# Reshaping a nanobody against a UbiD family decarboxylase

The target is a UbiD family decarboxylase from Oxalobacteraceae, possibly just one domain of it: MDNQIKAIIPDDESILIEGRKLVEREEIADVLKAALQRDPDFILVIEPIVNAPYMGVGKLLYTCQRIGVPPENLRYTMENGEVVTFDELRARTPAEPV

The binder starts as this 119-residue nanobody: EVQLVESGGGVVQPGGSLRLSCAASGSTKGVDLMAWYRQAPGKQRELVALIDSSGDSESADSVKGRFTISRVNAKDTVYLQMNSLRPEDTALYYCYMIRFRRFLFWEYWGQGTLVTVSS

Computed backbone of the complex, before any changes:
């Protein structure tokens, strides 16, 4: 609970973390680096609001890989409020049609 | 199933250049994040460069200024331009792609293309 940081994706352009609206990838990196320094085991919970939040998720994944946040620290909030790992999300995803 | 096909690897002298390419084959509707990774013998796979759907890109510190990732918007094709190659760049280079939709997450890896830098 105390080691979780929520990243809300309210639109196609921005990410809301700890009450801050972030647009640029360097702003996102600065916030996530600070979180790592406070707690290297912190959990990032991604909560989409917009119907197609892939830009915000892409920015977060890009930034996490660049600065060294482990993928296993990421969580995703499902439509019913269930919080899952990306391994679980991948496992629930049907194979793309050929 | 979507498959990634790398090409452009080979043997090159130090200081030389290579251009790697990666294309998605099969049914695809675009990808959200593309990257190149590499793995040298006896080492862990490491990130080389990333590019997102908007064209924002970043190269790893070890190759910054020498390697540039780019993509063609009309295709799901990504390139890695490798300049000023060094022996330590010798590795198997893998293409990596993600497609993400609200509650769906696809992750794809290529088979790899070998780059050898030697005299």
């Amino acid at each position: 609970m105390d080691n979780q940081i929520k990243a809300i994706i309210p639109d196609d352009e921005s990410i809301l973390i700890e009450g801050r609206k972030l647009v640029e990838r360097e702003e996102i990196a600065d916030v996530l680096k600070a979180a790592l320094q406070r707690d290297p085991d912190f959990i990032l919970v991604i909560e989409p609001i917009v119907n197609a939040p892939y830009m915000g998720v892409g920015k977060l994944l890009y930034t996490c890989q660049r600065i060294g946040v482990p993928p296993e620290n990421l969580r995703y909030t499902m439509e019913n409020g269930e919080v899952v790992t990306f391994d679980e999300l991948r496992a629930r995803t049907p194979a793309e049609p050929v | 199933e979507v498959q990634l096909v790398e090409s452009g690897g080979g043997v090159v002298q130090p200081g030389g250049s290579l251009r790697l390419s990666c294309a998605a084959s099969g049914s695809t509707k675009g990808v959200d994040l593309m990257a190149w990774y590499r793995q040298a013998p006896g080492k862990q796979r490491e990130l080389v460069a990333l590019i997102d759907s908007s064209g924002d890109s970043e190269s790893a510190d070890s190759v910054k200024g020498r390697f540039t990732i780019s993509r063609v918007n009309a295709k799901d094709t990504v390139y890695l331009q490798m300049n000023s190659l060094r022996p330590e760049d010798t590795a198997l280079y893998y293409c990596y792609m993600i497609r993400f939709r609200r509650f769906l997450f696809w992750e794809y890896w290529g088979q790899g293309t070998l780059v050898t830098v030697s005299s």

The site includes a target helix carrying Tyr54, Val57 and Tyr62, a strand around Tyr76, another helix bearing Phe86, Leu89 and Arg90, and a tail running through Thr93 and Glu96. The nanobody's CDR3 loop supplies most of the starting contacts, while CDR2 reaches the target's Arg25, Tyr62 and Arg66. Numbering is sequential along each chain, with no antibody scheme applied.

All structures and effects on binding here are a model's predictions, plausible but unmeasured. Each variant is built on the best design so far and compared with it, and its replacements carry forward only if it takes that place.

## 1. R102Y and F103Y

These CDR3 replacements leave predicted binding about the same. Tyr102 keeps the backbone hydrogen bond to the target's Tyr76 but loses arginine's contacts with Asn51 and Pro53. Tyr103 lies against the target's Tyr76, Met78 and Glu79 as phenylalanine did, adding a hydrogen bond to the Glu79 backbone. Gains and losses may cancel, and the starting design stays.

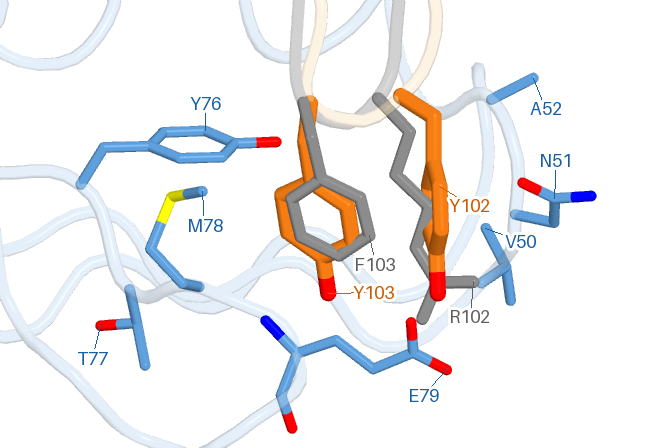
R102Y and F103Y near the target's Asn51, Tyr76, Met78 and Glu79, with old side chains gray, new ones orange and target residues blue. These views use one predicted model apiece and draw its polar contacts as dashes; the text goes by what most predictions agree on, which may be fewer bonds.

## 2. L33D, F103Y and F105L

This variant is predicted to bind more tightly and becomes the best design so far. In CDR1, Asp33 grazes the target's Tyr54 and Gly58, where leucine had no steady contact, while the neighboring Asp32 leaves Tyr54. Tyr103 preserves phenylalanine's packing. Leu105 gives up the target's Phe86 but keeps Leu89, Arg90 and a backbone hydrogen bond to Thr93. These modest shifts don't reveal which replacement helps.

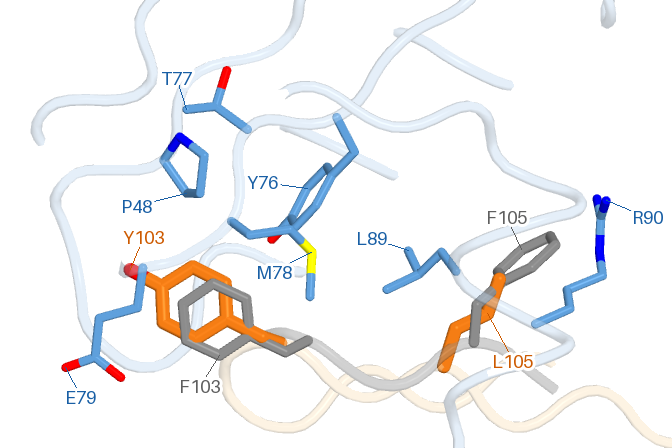
F103Y and F105L beside the target's Tyr76, Met78, Glu79, Leu89 and Arg90.

## 3. E58D, I98Y and F100L

Computed binding holds roughly level, so none is kept. In CDR2, the shorter Asp58 retains a salt bridge to the target's Arg66 but loses the one to Arg25. In CDR3, Tyr98 reaches the target's Tyr62 and hydrogen-bonds to the backbone of Tyr54 and Gly58, where isoleucine only brushed Leu61. Leu100 still meets the target's Tyr54 and Val57, exchanging Tyr76 and Leu89 for Pro53. A smaller hydrophobic residue seems tolerable there in this combination.

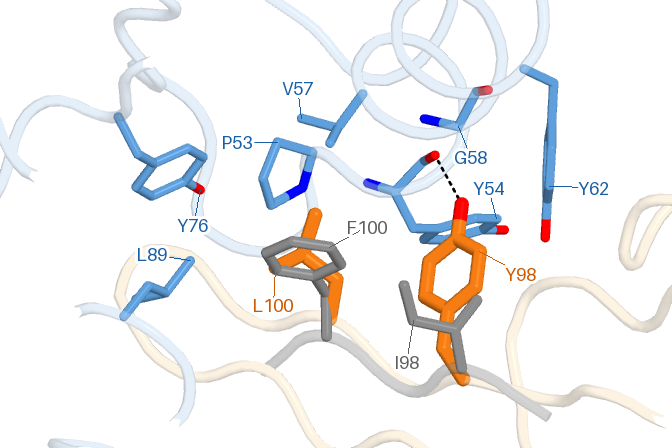
F100L and I98Y among the target's Tyr54, Val57, Gly58, Tyr62 and Tyr76.

## 4. I98Y and E107D

The modelled interface is essentially unchanged, and the pair is set aside. Tyr98 now rests against the target's Leu61, a fuller contact than isoleucine's but with no evident reward. Asp107, in CDR3, keeps glutamate's packing and salt bridge with the target's Arg90, suggesting that either acid can reach it.

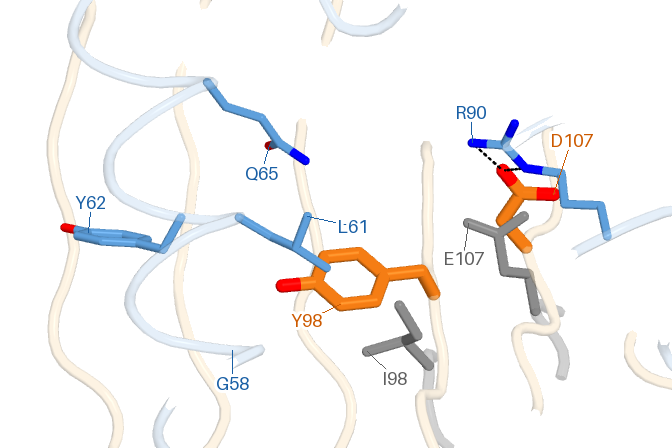
I98Y and E107D with the target's Leu61, Tyr62 and Arg90.

## 5. L105T, W106V and Y108N

Together these are predicted to weaken binding severely, and the model cannot place the nanobody reliably. The original CDR3 residues follow the target's last helix and tail: Leu105 against Leu89 and Arg90, Trp106 against Thr93 and Glu96, and Tyr108 hydrogen-bonded to Glu96. Shrinking all three probably removes too much contact surface.

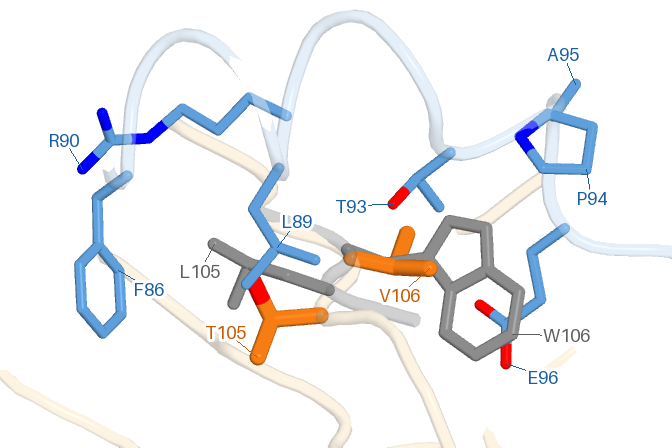
L105T and W106V, laid onto the earlier design's pose, near the target's Leu89, Arg90, Thr93 and Glu96.

## 6. E58D, I98Y and E107D

Predicted binding stays about where it was, and the best design so far stands. Tyr98 and Asp107 behave as in variant 4. Asp58 gives up glutamate's salt bridges to the target's Arg25 and Arg66, retaining contact with Tyr62 and adding a hydrogen bond to it. Those bridges therefore look dispensable in this setting.

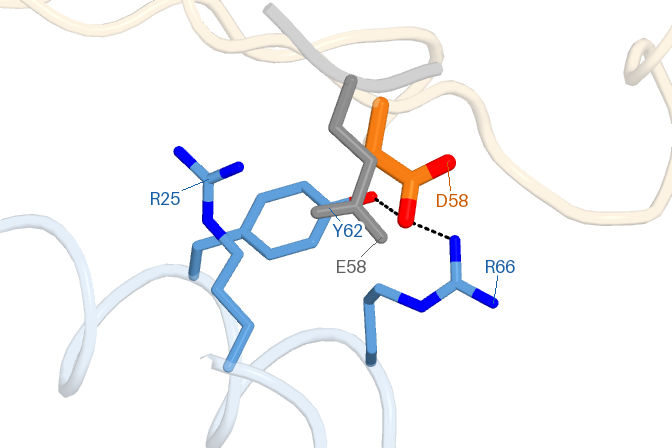
E58D beside the target's Arg25, Tyr62 and Arg66.

## 7. R99S, W106K and Y108E

Computed binding goes down sharply, leaving no dependable pose. All three original CDR3 residues engage the target's Glu96: Arg99 by a salt bridge, Trp106 by packing and Tyr108 by a hydrogen bond. Serine cannot supply the charge, lysine lacks the broad ring, and glutamate may repel Glu96, though their separate costs are unknown.

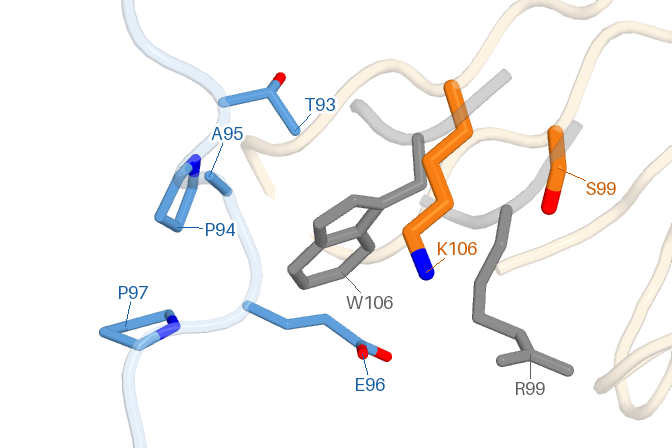
W106K and R99S by the target's tail, from Thr93 to Pro97.

## 8. S54R and S57T

These CDR2 replacements make little difference to predicted binding and are not retained. Neither serine has a steady contact with the target. Arg54 reaches the target's Met55, while Thr57 remains unengaged. Both positions appear peripheral, and the added contact brings no clear benefit.

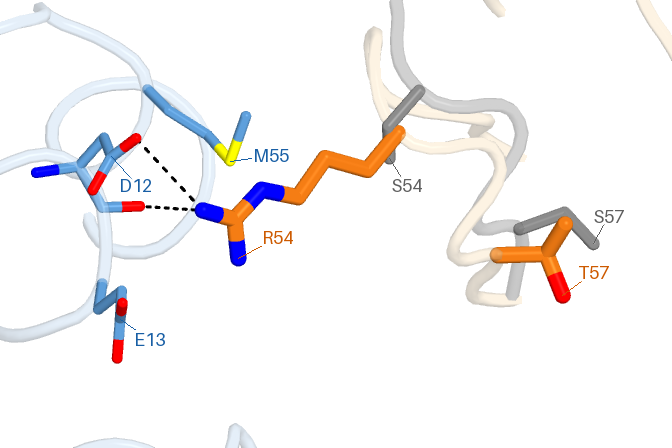
S54R and S57T with the target's Asp12, Glu13 and Met55.

## 9. F100R and L105F

The modelled interface deteriorates. Phe100 had nestled among the target's Tyr54, Val57, Tyr76 and Leu89, whereas Arg100 keeps only Tyr54. Phe105 regains the target's Phe86 but loses Arg90 and the Thr93 hydrogen bond. The nanobody shifts, and its Arg102 loses the backbone bond to the target's Tyr76. Since Phe105 was present at the start, a charge in the hydrophobic patch is the likelier problem, though both may contribute.

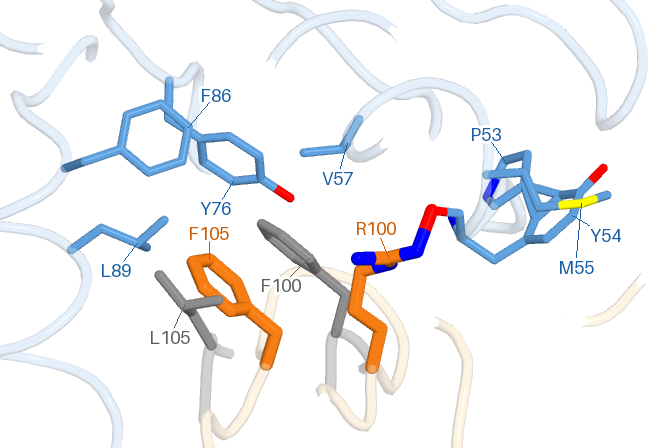
F100R and L105F among the target's Tyr54, Val57, Tyr76, Phe86 and Leu89.

## 10. D52R, E58S and R99L

This combination is predicted to impair binding greatly, and no convincing pose emerges. In CDR2, Asp52 lay near the target's Arg25, where an arginine could be repelled, and Ser58 cannot form glutamate's salt bridges. Leu99 likewise cannot pair with the target's Glu96. Charge matching plausibly suffers on both sides of the site.

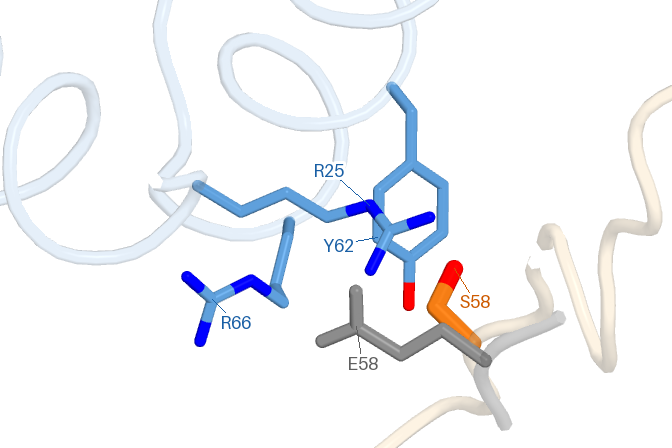
E58S, laid onto the earlier design's pose, near the target's Arg25, Tyr62 and Arg66.

## 11. R99N, R102N and Y108W

The variant is predicted to bind more weakly, in a shifted pose. Asn99 loses the salt bridge to the target's Glu96, and Trp108 trades its predecessor's Glu96 hydrogen bond for contact with Pro97. Asn102 only skims the target's Asn51, without the backbone bonds Arg102 made to Asn51 and Tyr76. CDR3 appears loosened at both its tip and its base.

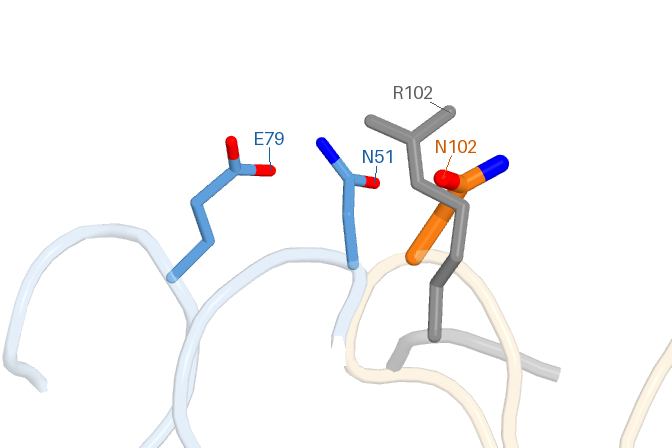
R102N next to the target's Asn51 and Glu79.

## 12. Y103T and L105V

Computed binding goes down. Thr103 touches only the target's Met78, where tyrosine also covered Tyr76 and Glu79. Val105 keeps leucine's contacts and adds the target's Phe86. The contacts point toward the missing ring at 103, although the two replacements are not separated.

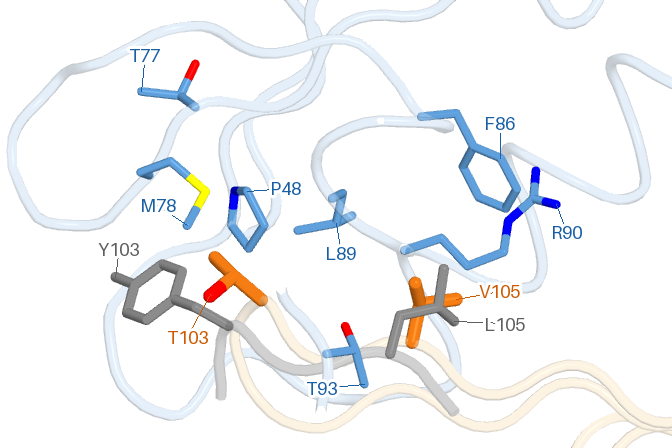
Y103T and L105V near the target's Met78, Phe86, Leu89 and Arg90.

## 13. Y103V and W106N

Losing these two CDR3 rings is predicted to weaken binding drastically, with the nanobody's placement left uncertain. Tyr103 had covered the target's strand, and Trp106 had lain along Thr93 and Glu96 while hydrogen-bonding to the Pro94 backbone. Valine and asparagine are probably too small to stand in for them.

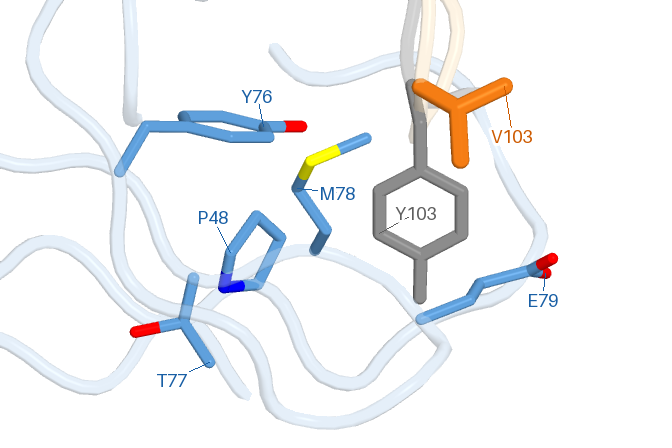
Y103V beside the target's Tyr76, Met78 and Glu79.

## 14. L105E and E107W

The modelled interface deteriorates badly, and no pose can be trusted. Glu105 puts a charge where leucine met the target's hydrophobic Leu89. Trp107 adds bulk and removes the acid that paired with the target's Arg90. Either mismatch could be responsible.

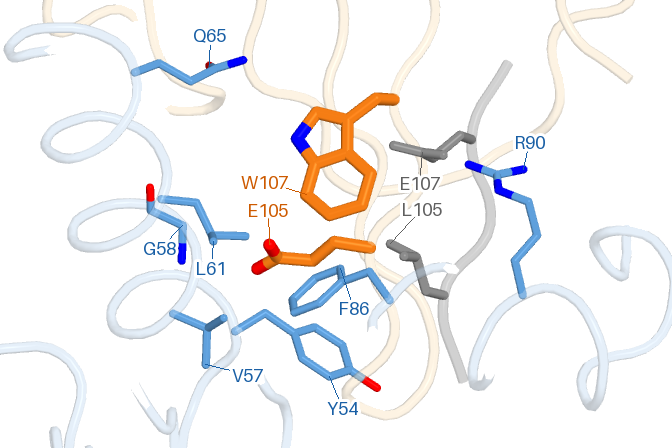
L105E and E107W with target residues including Tyr54, Leu61, Phe86 and Arg90.

## 15. R102Q and Y103I

Here computed binding falls steeply, again without a settled pose. Arg102 had held the target's Asn51 and Tyr76, with Tyr103 covering the adjoining strand. Glutamine could in principle make the same backbone bonds, and isoleucine is still hydrophobic, so side-chain shape may matter. Like threonine and valine, isoleucine branches near the backbone and offers no flat ring.

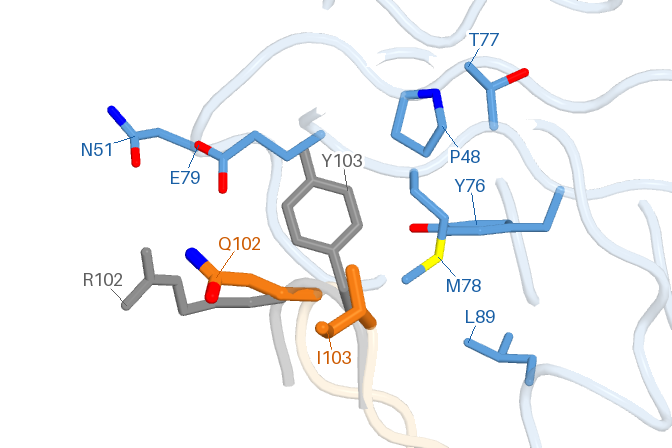
R102Q and Y103I near the target's Asn51, Tyr76, Met78 and Glu79.

## 16. L50K, S59R and R102S

This trio is predicted to bind far more weakly, and the model finds no reliable arrangement. In CDR2, Leu50 had rested on the target's Tyr62 and Ser59 had just touched it. Their positively charged replacements may be unwelcome so near the target's Arg25 and Arg66. Ser102 also removes the long side chain that lay against the target's Asn51.

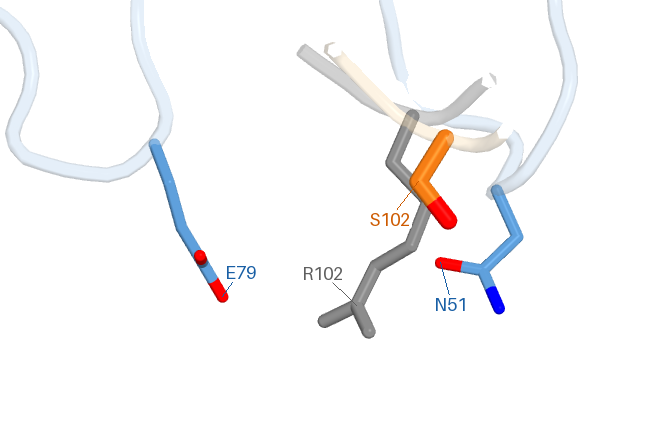
R102S, laid onto the earlier design's pose, by the target's Asn51 and Glu79.

## 17. S57T and Y108K

The pair is predicted to impair binding. Position 57 makes no steady contact before or after, and threonine was tolerated there in variant 8. Lys108 loses tyrosine's hydrogen bond to the target's Glu96 and forms no lasting salt bridge in its place, making it the likelier cause. Opposite charges help little unless they are positioned to meet.

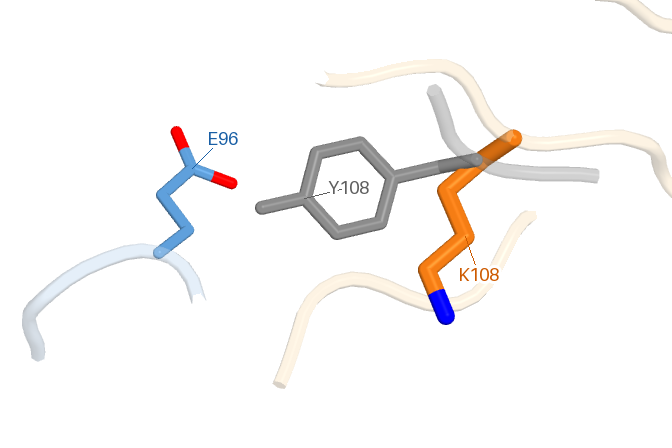
Y108K near the target's Glu96.

## 18. S53D, R99Y and Y108E

Computed binding drops. In CDR2, Asp53 merely swaps a glancing contact with the target's Tyr54 for one with Met55. Tyr99 lies against the target's Pro97 instead of pairing with Glu96, and Glu108 has no steady partner. The binder's Glu1 also comes close to that target glutamate, so favorable contacts seem to give way to repulsion.

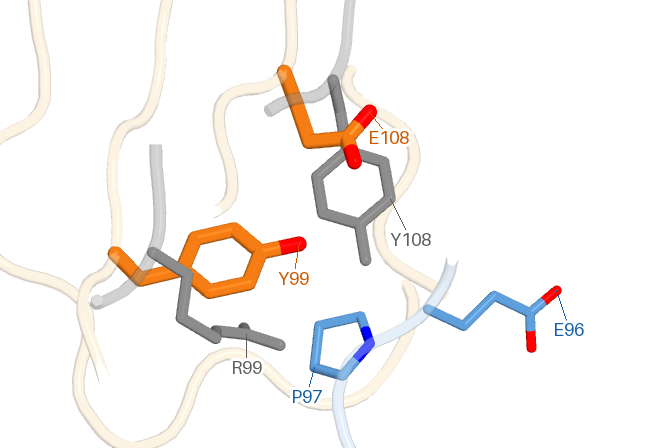
R99Y and Y108E beside the target's Glu96 and Pro97.

## 19. D56S and E107D

These replacements are predicted to strengthen binding greatly, and both are kept. In CDR2, Ser56 gives up aspartate's salt bridge to the target's Arg25 and only brushes Met55. Asp107 preserves the bridge to the target's Arg90, and Arg102 gains contact with the target's Ile49. E107D brought no gain in variants 4 and 6, which hints at D56S or the combination. The local contacts don't explain so large a change.

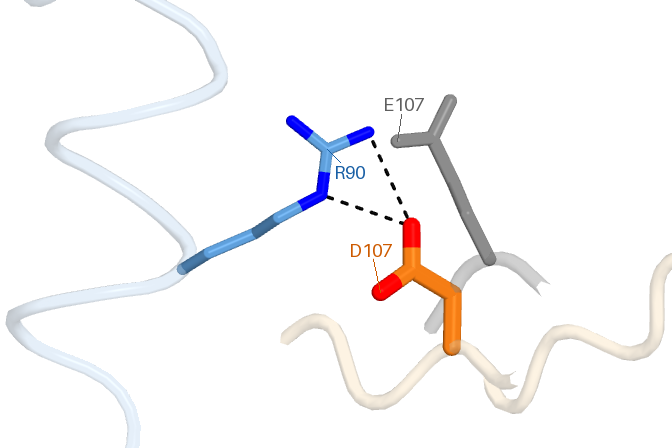
E107D beside the target's Arg90.

## The resulting design

Variant 19 is the best overall, carrying L33D, D56S, F103Y, F105L and E107D: EVQLVESGGGVVQPGGSLRLSCAASGSTKGVDDMAWYRQAPGKQRELVALIDSSGSSESADSVKGRFTISRVNAKDTVYLQMNSLRPEDTALYYCYMIRFRRYLLWDYWGQGTLVTVSS

It is predicted to bind much more tightly than the starting nanobody, though the modelled interface is only moderately certain. CDR2 and nearby framework residues lie along the target's Tyr54 helix, and the binder's Asp61 forms salt bridges with the target's Arg25 and Arg66.

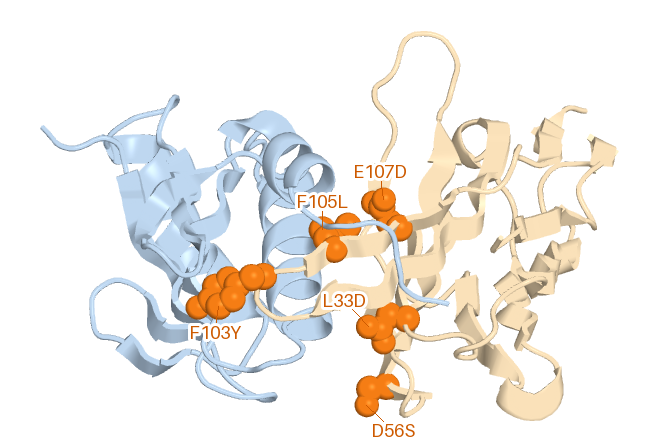
The whole final complex, with the target pale blue, the binder pale orange and side chains that differ from the start as orange spheres.

## What this target wants from a binder

The predictions favor an interface carried by CDR3, although the evidence comes from combined replacements. Binder position 100 suits phenylalanine, or perhaps leucine, against the target's Tyr54 and Val57. Position 102 suits a large residue, arginine or tyrosine, with its backbone bonded to the target's Tyr76. Position 103 favors an aromatic ring over the target's Met78 and Glu79, and 105 a sizeable hydrophobic residue, leucine in the best design, against Leu89.

Around the target's Glu96, the favored binder residues are Arg99, Trp106 and Tyr108: every variant that changes any of them has weaker predicted binding. An acid at 107 complements the target's Arg90. On the other flank, the best design keeps Leu50 against the target's Tyr62 and acids near Arg25 and Arg66, though not every salt bridge there appears necessary.

The predictions argue against charges at 100 or 105, small or branched substitutes for the ring at 103, extra positive charge near the target's Arg25, and stripping away the partners of its Glu96.